# Side-chain substitutions in a minibinder against a bacterial DUF177 protein

The target is a bacterial DUF177 domain-containing protein.

Target sequence: MLAFKILIDRLKGGHTLKIEEALDPSFLGPEEPELLFKTKVTVKGETYLTDDHLIIHLKAHTKVLIPCAICNQMTEKDLEIDNFYYTEPIEEIRGAVFDYSEALREALLIELPRTVECNGGKCPERAIIAPFLRAEARTDKTTHLPFADLDDIK

Starting minibinder: SARERREIRRRVREIVERMIRRDDRQIAFLLRRARRTGNPSDRAILLEEARDVLEQLEDLIAIEEALSQ

Co-folded model of the target and the binder:
Amino acid sequence: MLAFKILIDRLKGGHTLKIEEALDPSFLGPEEPELLFKTKVTVKGETYLTDDHLIIHLKAHTKVLIPCAICNQMTEKDLEIDNFYYTEPIEEIRGAVFDYSEALREALLIELPRTVECNGGKCPERAIIAPFLRAEARTDKTTHLPFADLDDIK
Amino acid sequence: SARERREIRRRVREIVERMIRRDDRQIAFLLRRARRTGNPSDRAILLEEARDVLEQLEDLIAIEEALSQ
């Protein structure tokens, strides 16, 4: 089976095809300082047709490197989709082949964590900056509280 | 001691400057992803995340300015 490609004719007649691949992560985009790819993207699942839709149902996993939000050390994170469920109307499929790489890319990239912190969430530099960070700004009560820590009132 | 407080202040400024540079790159990365996606729900998520990072960046800049006084 060609990577990312589903031959529609093989699904006709009610057939279900298995998908089990280790895919080169280059489809996720170019490597950047904010995102490096460590492992292939493994996918496992199946694809089939309904009366009016192509169905792709799989799970996916890869490992990426993301800089620590505090010290910038590249930190390994798993990206996992437990239930990738993609539908495409058959009338929208032009030709004999459907390529699911774009759908899978977007689904994986949206799972990227907003922030990553090295050392299991205990970056050594956190203690140095902690007195200067305004943790209450994350509650979004007001945009910027000059006295988020009551000790500042003195 | 005054020397110790000055050294801690210097280290904090260096960490904050690195975080600022990372947040700046992260915003650019999120905006590129938002531009590329064809899914409106995903675009909204990415733009909201970029706004959150921008708010953190503004807080970090304020801290950096205070440390430079």

All structures and effects on binding described here are computed rather than measured, and reflect how a structure prediction model judges each interface.

## 1. R18->I, R33->I, D42->F

The mutant carrying R18->I, R33->I and D42->F has a weaker modelled interaction than the starting design, which remains the reference. In the binder's first helix, R18 gives up a salt bridge to target E125, and R33 a hydrogen bond to the backbone of target L109. In the second helix, F42 lies against target E106, L109 and I110, and the binder settles differently. The added nonpolar contact probably cannot repay the lost polar bonds.

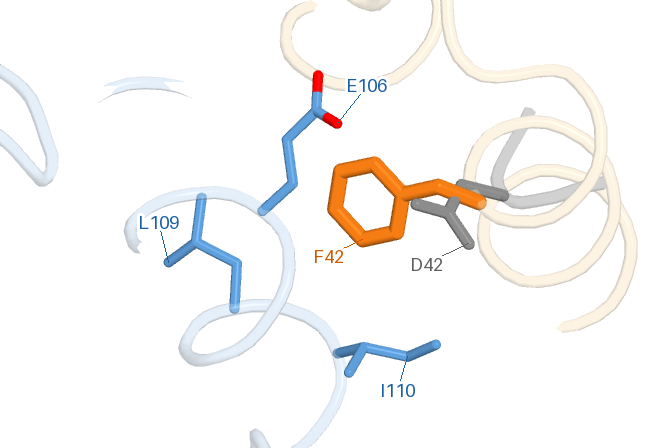
Binder D42->F beside target E106, L109 and I110, with the old side chain gray, the new one orange and target residues blue. Dashes in these pictures mark polar contacts in a single prediction; the text follows the consensus of the predictions, so the two can differ.

## 2. R25->K, F29->M, E49->R, D59->R

Together, R25->K, F29->M, E49->R and D59->R are computed to be unfavorable. Binder K25 lacks the arginine's salt bridge to target E34, and M29 misses target L35 and L112, which the phenylalanine covers. Binder R49 hydrogen bonds to the backbone of target I110 but brings positive charge near target R114, while R59 meets target E136. The binder repositions, and the lost nonpolar cover and the repulsion are both plausible costs.

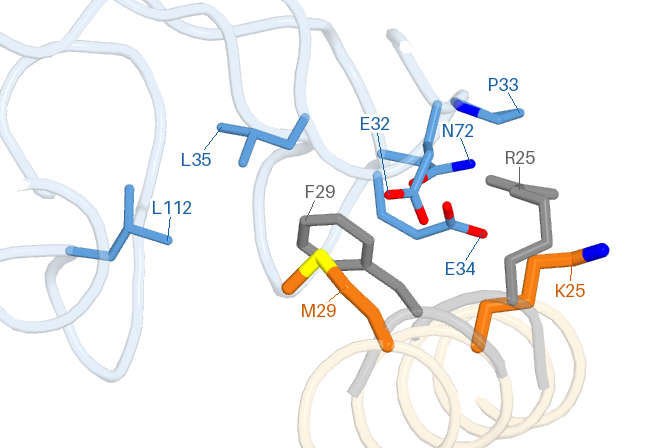
Binder F29->M and R25->K with target E32, E34, L35 and L112.

## 3. I15->F, R18->K, E49->H, Q56->D

With I15->F, R18->K, E49->H and Q56->D, the modelled interface deteriorates sharply. The mutant cannot be placed reliably, so only the old contacts offer clues. Binder I15 sits against target E125, I128 and I129, where an aromatic ring may be too bulky, and lysine may not reproduce the bridge from binder R18 to target E125.

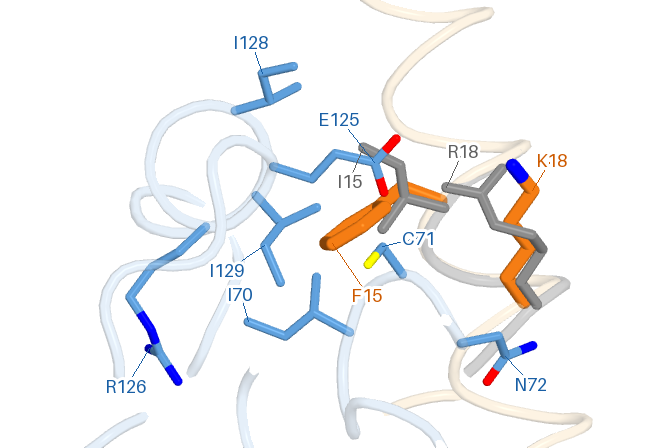
Binder I15->F and R18->K, laid onto the reference pose, near target I70, E125, I128 and I129.

## 4. D42->N

The single substitution D42->N is computed to be favorable, and this mutant becomes the reference. Binder D42 touches target I110 but holds a negative charge close to target E106. Asparagine is nearly the same shape and keeps the I110 contact without the charge, so relief of repulsion is the likely explanation.

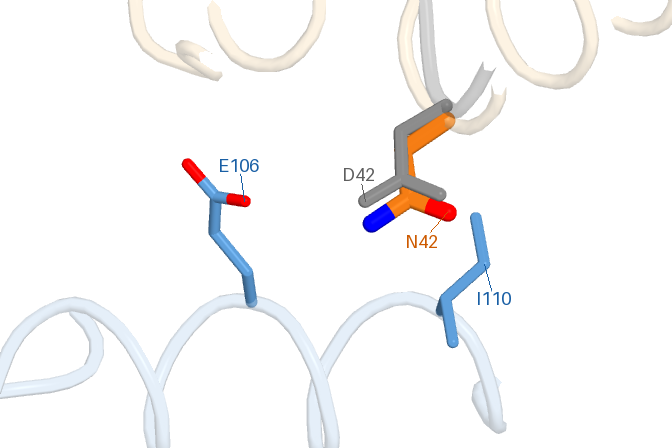
Binder D42->N beside target E106 and I110.

## 5. R5->Q, F29->M, E49->L, Q56->F

The modelled interaction gets much weaker with R5->Q, F29->M, E49->L and Q56->F. Binder M29 retains only target E32, losing E34 and L35, and L49 just grazes target R114. Elsewhere, binder R33 loses its bond to the backbone of target L109, and N42 leaves target I110. New contacts from binder Q5 to target K154 and from F56 to target L133 apparently do not compensate.

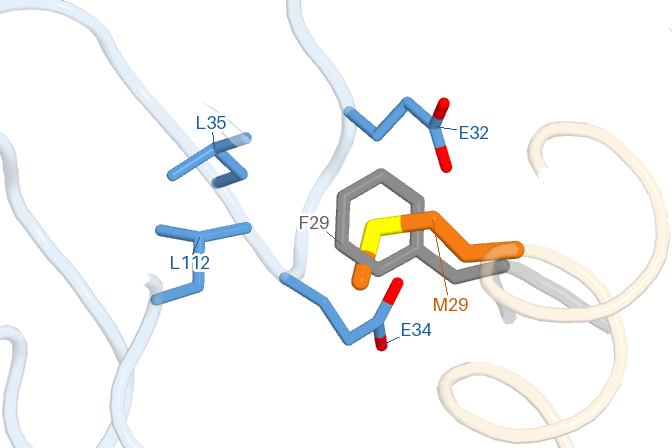
Binder F29->M with target E32, E34, L35 and L112.

## 6. R25->K, Q26->S, R36->S, A66->E

Introducing R25->K, Q26->S, R36->S and A66->E makes the modelled interaction weaker. Binder K25 still touches target E34, but without a salt bridge. The serines are out of reach of the target, and E66, near the binder's C terminus, gives up alanine's contact with target F147. Binder R22 also loses its hydrogen bond to the backbone of target C68. Several small losses may be adding up.

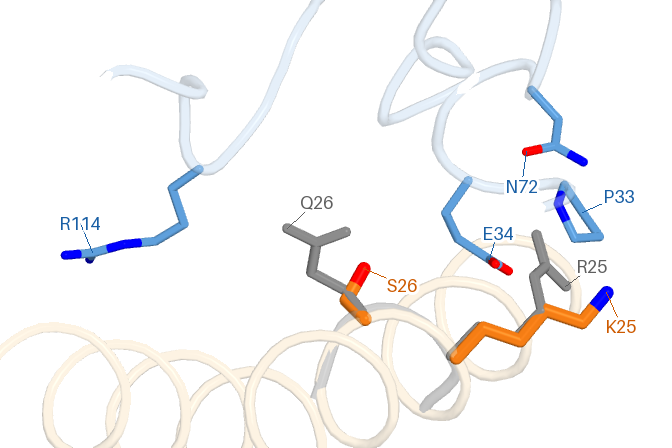
Binder R25->K and Q26->S near target E34 and R114.

## 7. R5->H, R18->L, N42->M, I45->E

The combination R5->H, R18->L, N42->M and I45->E is computed to be strongly unfavorable. Binder L18 cannot form a salt bridge with target E125, and H5 makes no lasting contact. Although binder M42 spreads across target E106, L109 and I110, both E45 and the unchanged L46 lose touch with I110. A charged side chain is probably a poor replacement for isoleucine against this nonpolar spot on a target helix.

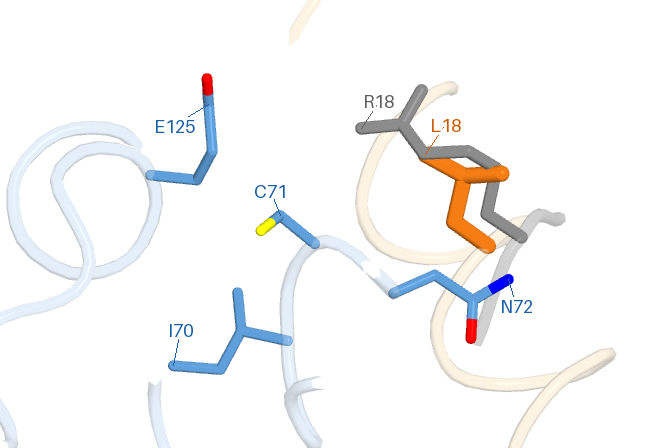
Binder R18->L near target I70, C71, N72 and E125.

## 8. I8->L, R9->Y, R32->Y, A66->S

The modelled interface deteriorates when I8->L, R9->Y, R32->Y and A66->S are combined. Binder L8 preserves the contact with target F132, and Y9 joins it there. Binder Y32 forfeits the salt bridge to target E32, while S66 trades contact with target F147 for a hydrogen bond to target E136. Either loss could contribute, but the contacts do not single out a cause.

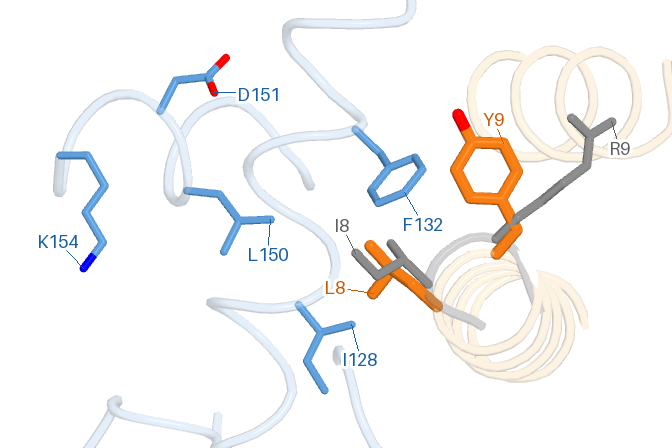
Binder R9->Y and I8->L near target I128 and F132.

## 9. I15->R, T37->H, N42->L

A large deterioration of the modelled interface follows I15->R, T37->H and N42->L, and no dependable binding position emerges. In the reference, binder I15 lies against target I128 and I129, nonpolar surroundings that would be expected to suit arginine poorly. The other substitutions remove the hydrogen bond from binder T37 to target E106 and replace the previously favorable N42.

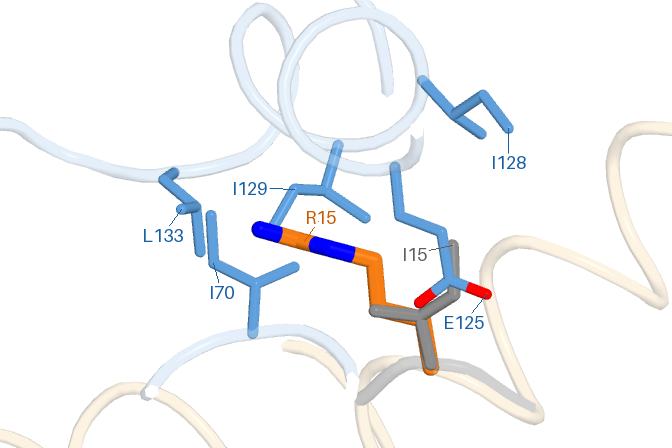
Binder I15->R, laid onto the reference pose, among target I70, E125, I128 and I129.

## 10. R9->K

R9->K leaves the modelled interaction essentially unchanged, and the reference is retained. Neither side chain engages the target consistently, and both are positive, so little effect is expected. Elsewhere, binder L60 gains contact with target F147 while M19 loses target I129.

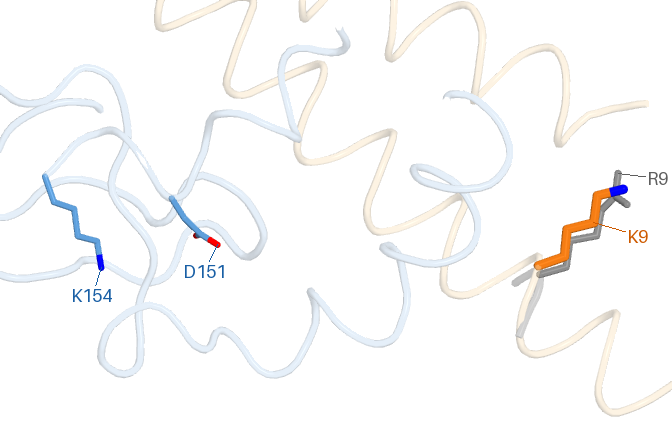
Binder R9->K with target D151 and K154.

## 11. I15->L, R25->A, R32->G, A66->V

The mutant with I15->L, R25->A, R32->G and A66->V has a far weaker modelled interaction. Binder L15 keeps target E125 and I129 but exchanges I128 for I70, and V66 no longer rests against target F147. Binder A25 and G32 lose the salt bridges to target E34 and E32, respectively. Removing both charges beside this acidic loop may be costly, and glycine also tends to destabilize a helix.

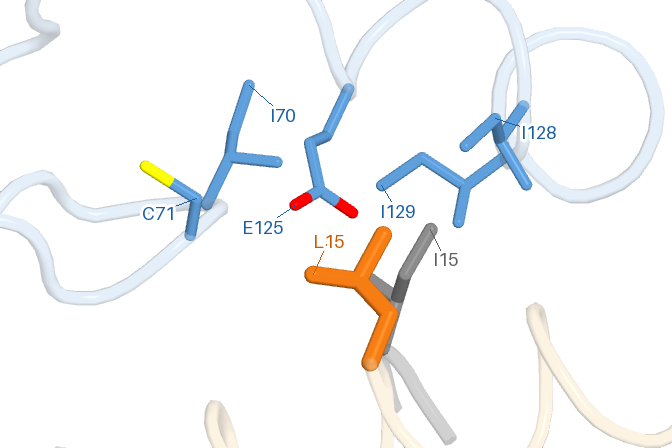
Binder I15->L among target I70, E125, I128 and I129.

## 12. M19->V, N42->K, Q56->S

M19->V, N42->K and Q56->S are computed to be highly unfavorable, leaving the binder's placement uncertain. In the reference, binder M19 spans target I70 and I129, a reach that the short, branched valine probably lacks. The replacement of binder N42 beside target I110 may also matter, whereas Q56 has no regular contact to lose.

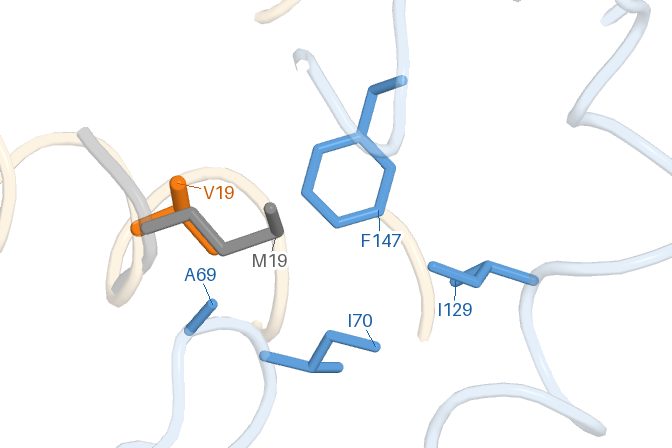
Binder M19->V near target A69, I70 and I129.

## 13. R5->K, I8->W, D52->S, I63->V

The net computed effect of R5->K, I8->W, D52->S and I63->V is neutral, so none is carried forward. Binder W8 keeps the contact with target F132, K5 hydrogen bonds to the backbone of target K154, and V63 moves from target L133 to L150 and I153. Binder S52 loses the salt bridge to target R114, which is either dispensable or offset by the new contacts.

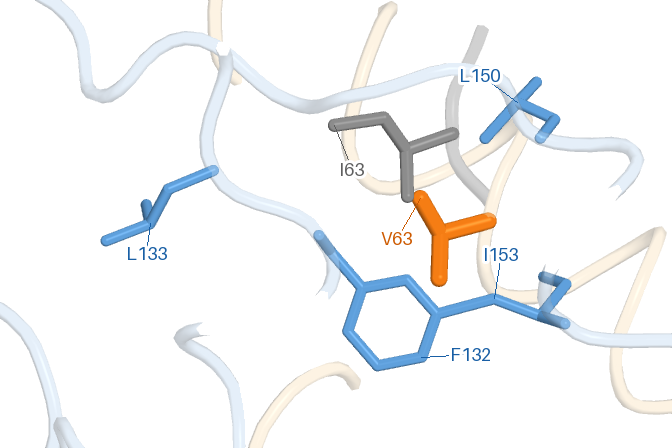
Binder I63->V with target F132, L133, L150 and I153.

## 14. D23->H, L30->F, G38->R, Q56->M

With D23->H, L30->F, G38->R and Q56->M, the modelled interaction gets much stronger, and the mutant becomes the reference. The original residues make little or no contact. Now binder H23 meets target A69, F30 lies against target L112 and R114, and M56 brushes target R114 and T115. In the loop between the binder's helices, R38 forms a salt bridge with target E102 and a backbone hydrogen bond to target E106.

The binder also reseats. Its R18 bonds to the backbone of target I70, and R33 switches from the backbone of target L109 to that of L28 and P30, while binder R22 and T37 lose hydrogen bonds. Recruiting idle positions probably helps, though no single substitution can be credited.

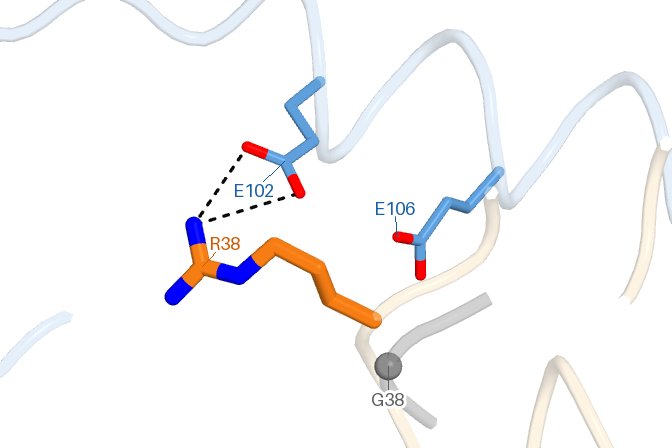
Binder G38->R with target E102 and E106.

## 15. F29->Y, V53->A, A66->M

Substituting F29->Y, V53->A and A66->M causes the modelled interface to deteriorate greatly. Binder Y29 keeps target E32 and E34 but loses the nonpolar L35 and L112, perhaps because its hydroxyl fits poorly there. Binder A53 falls short of target R114, while M66 reaches target L150 and K154. The binder moves, pulling M19 away from target I70 and I129, so the damage appears to extend beyond the substituted sites.

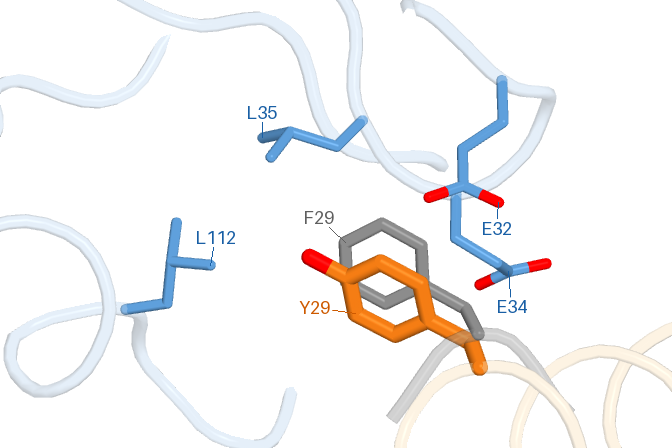
Binder F29->Y with target E32, E34, L35 and L112.

## 16. T37->V, E49->A, I63->T

The modelled interface improves with T37->V, E49->A and I63->T, and all three pass into the new reference. Binder V37 still touches target E106, A49 still touches target R114, and T63 remains at the fringe of target F132 and L133. Binder I8 gains contact with target F132 as R25 draws back from target E34. These modest changes do not clearly explain the gain.

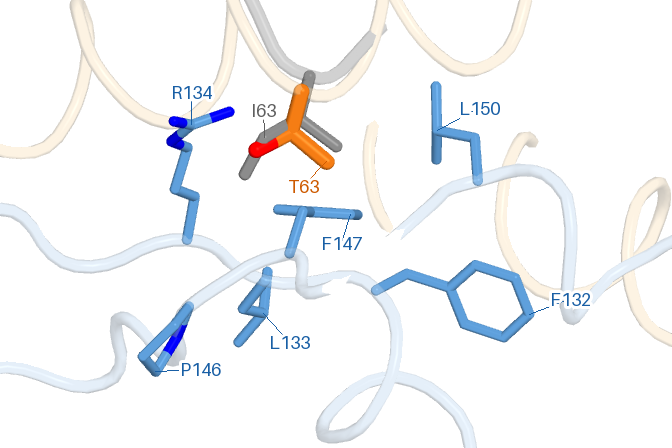
Binder I63->T near target F132, L133 and R134.

## 17. F29->H, R32->Q, T63->V

F29->H, R32->Q and T63->V make no appreciable difference to the modelled interaction, and the reference stands. Binder H29 exchanges broad contact with target E32, L35 and L112 for a hydrogen bond to target E34, and Q32 loses arginine's salt bridges. Meanwhile, binder R25 pairs with target E34, F30 covers target L112 and P113, and V63 meets target L133 and E136. Neighboring residues seem able to compensate.

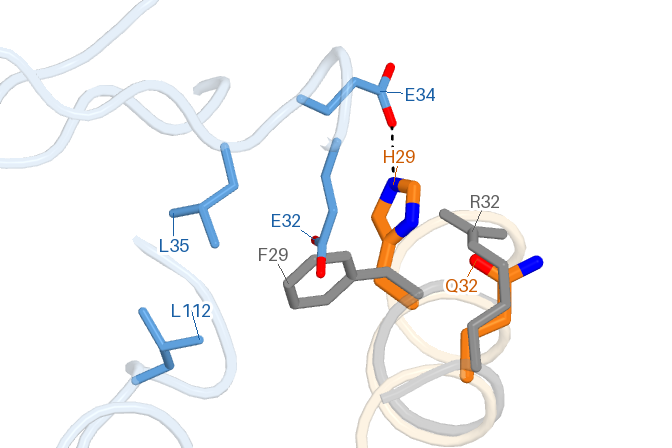
Binder F29->H and R32->Q with target E32, E34, L35 and L112.

## 18. R25->K

On its own, R25->K is computed to be neutral and is not kept. In this reference, binder R25 only skims target E34, and lysine does the same. The result says little about the earlier mutants, in which this substitution removes a salt bridge.

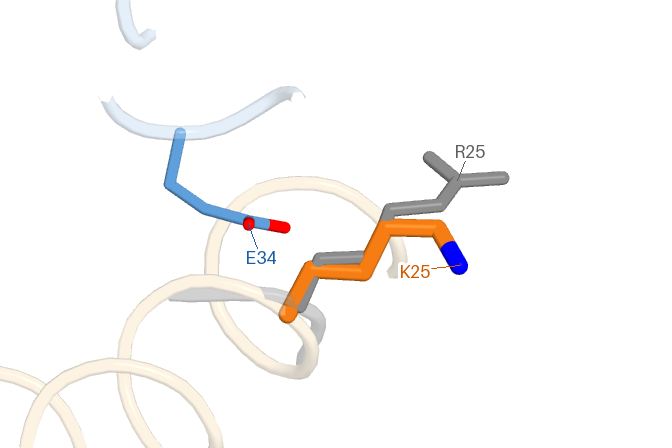
Binder R25->K beside target E34.

## 19. R38->E

The modelled interaction holds about steady with R38->E, so the reference keeps arginine. Binder E38 replaces the salt bridge to target E102 with a nearby like charge, yet the backbone hydrogen bond to target E106 persists. This suggests that the loop's backbone matters more here than the side chain's charge.

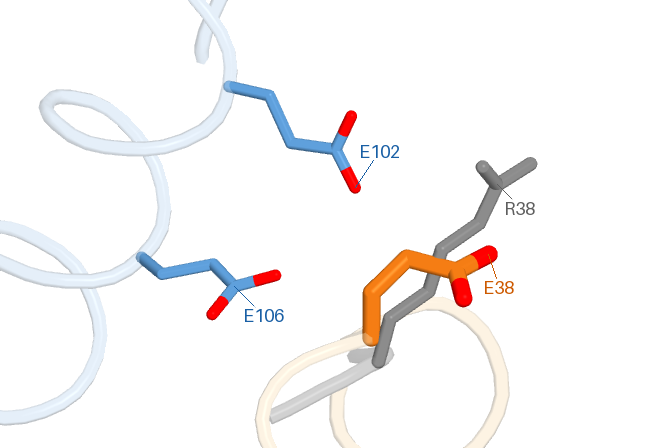
Binder R38->E with target E102 and E106.

## The resulting design

The best design overall is mutant 16, which carries D23->H, L30->F, T37->V, G38->R, D42->N, E49->A, Q56->M and I63->T. Its interface is predicted with confidence, and its modelled interaction is much stronger than that of the starting design.

Final sequence: SARERREIRRRVREIVERMIRRHDRQIAFFLRRARRVRNPSNRAILLEAARDVLEMLEDLIATEEALSQ

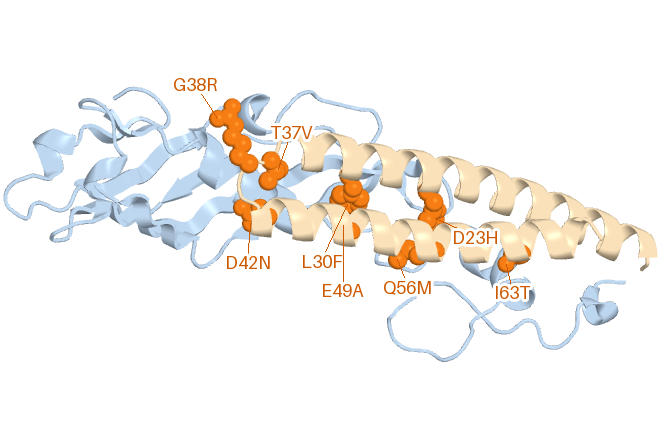
The final complex, with the target pale blue, the binder pale orange and side chains that differ from the start shown as orange spheres.

## What this target wants from a binder

The predictions favor nonpolar side chains against target I70, I128, I129 and F132, supplied by binder I8, V12, I15, M19 and L67. Binder R18 borders this patch, pairing with target E125 and the backbone of I70. Every mutant that replaces I15, R18 or M19 is computed to be unfavorable, although each also carries other substitutions.

Along the target's acidic E32 and E34, the favored design presents arginines at binder positions 22, 32 and 33. Binder F29 reaches target L35 and L112, while F30, A49, D52 and V53 gather around target R114. Mutants with methionine or tyrosine at position 29 fare poorly in the predictions, whereas one with histidine there and glutamine at 32 is tolerated.

At target E106 and I110, the predictions favor neutral, polar N42, nonpolar I45 and L46, and backbone hydrogen bonds from the binder's loop. Avoiding aspartate at position 42 is the most cleanly isolated lesson, and larger residues there appear only in unfavorable combinations. The charge at position 38 matters little. More tentatively, the predictions argue against bulk or charge at position 15, a shorter side chain at 19, an acid at 45, and stripping the positive charges from 25 and 32 together.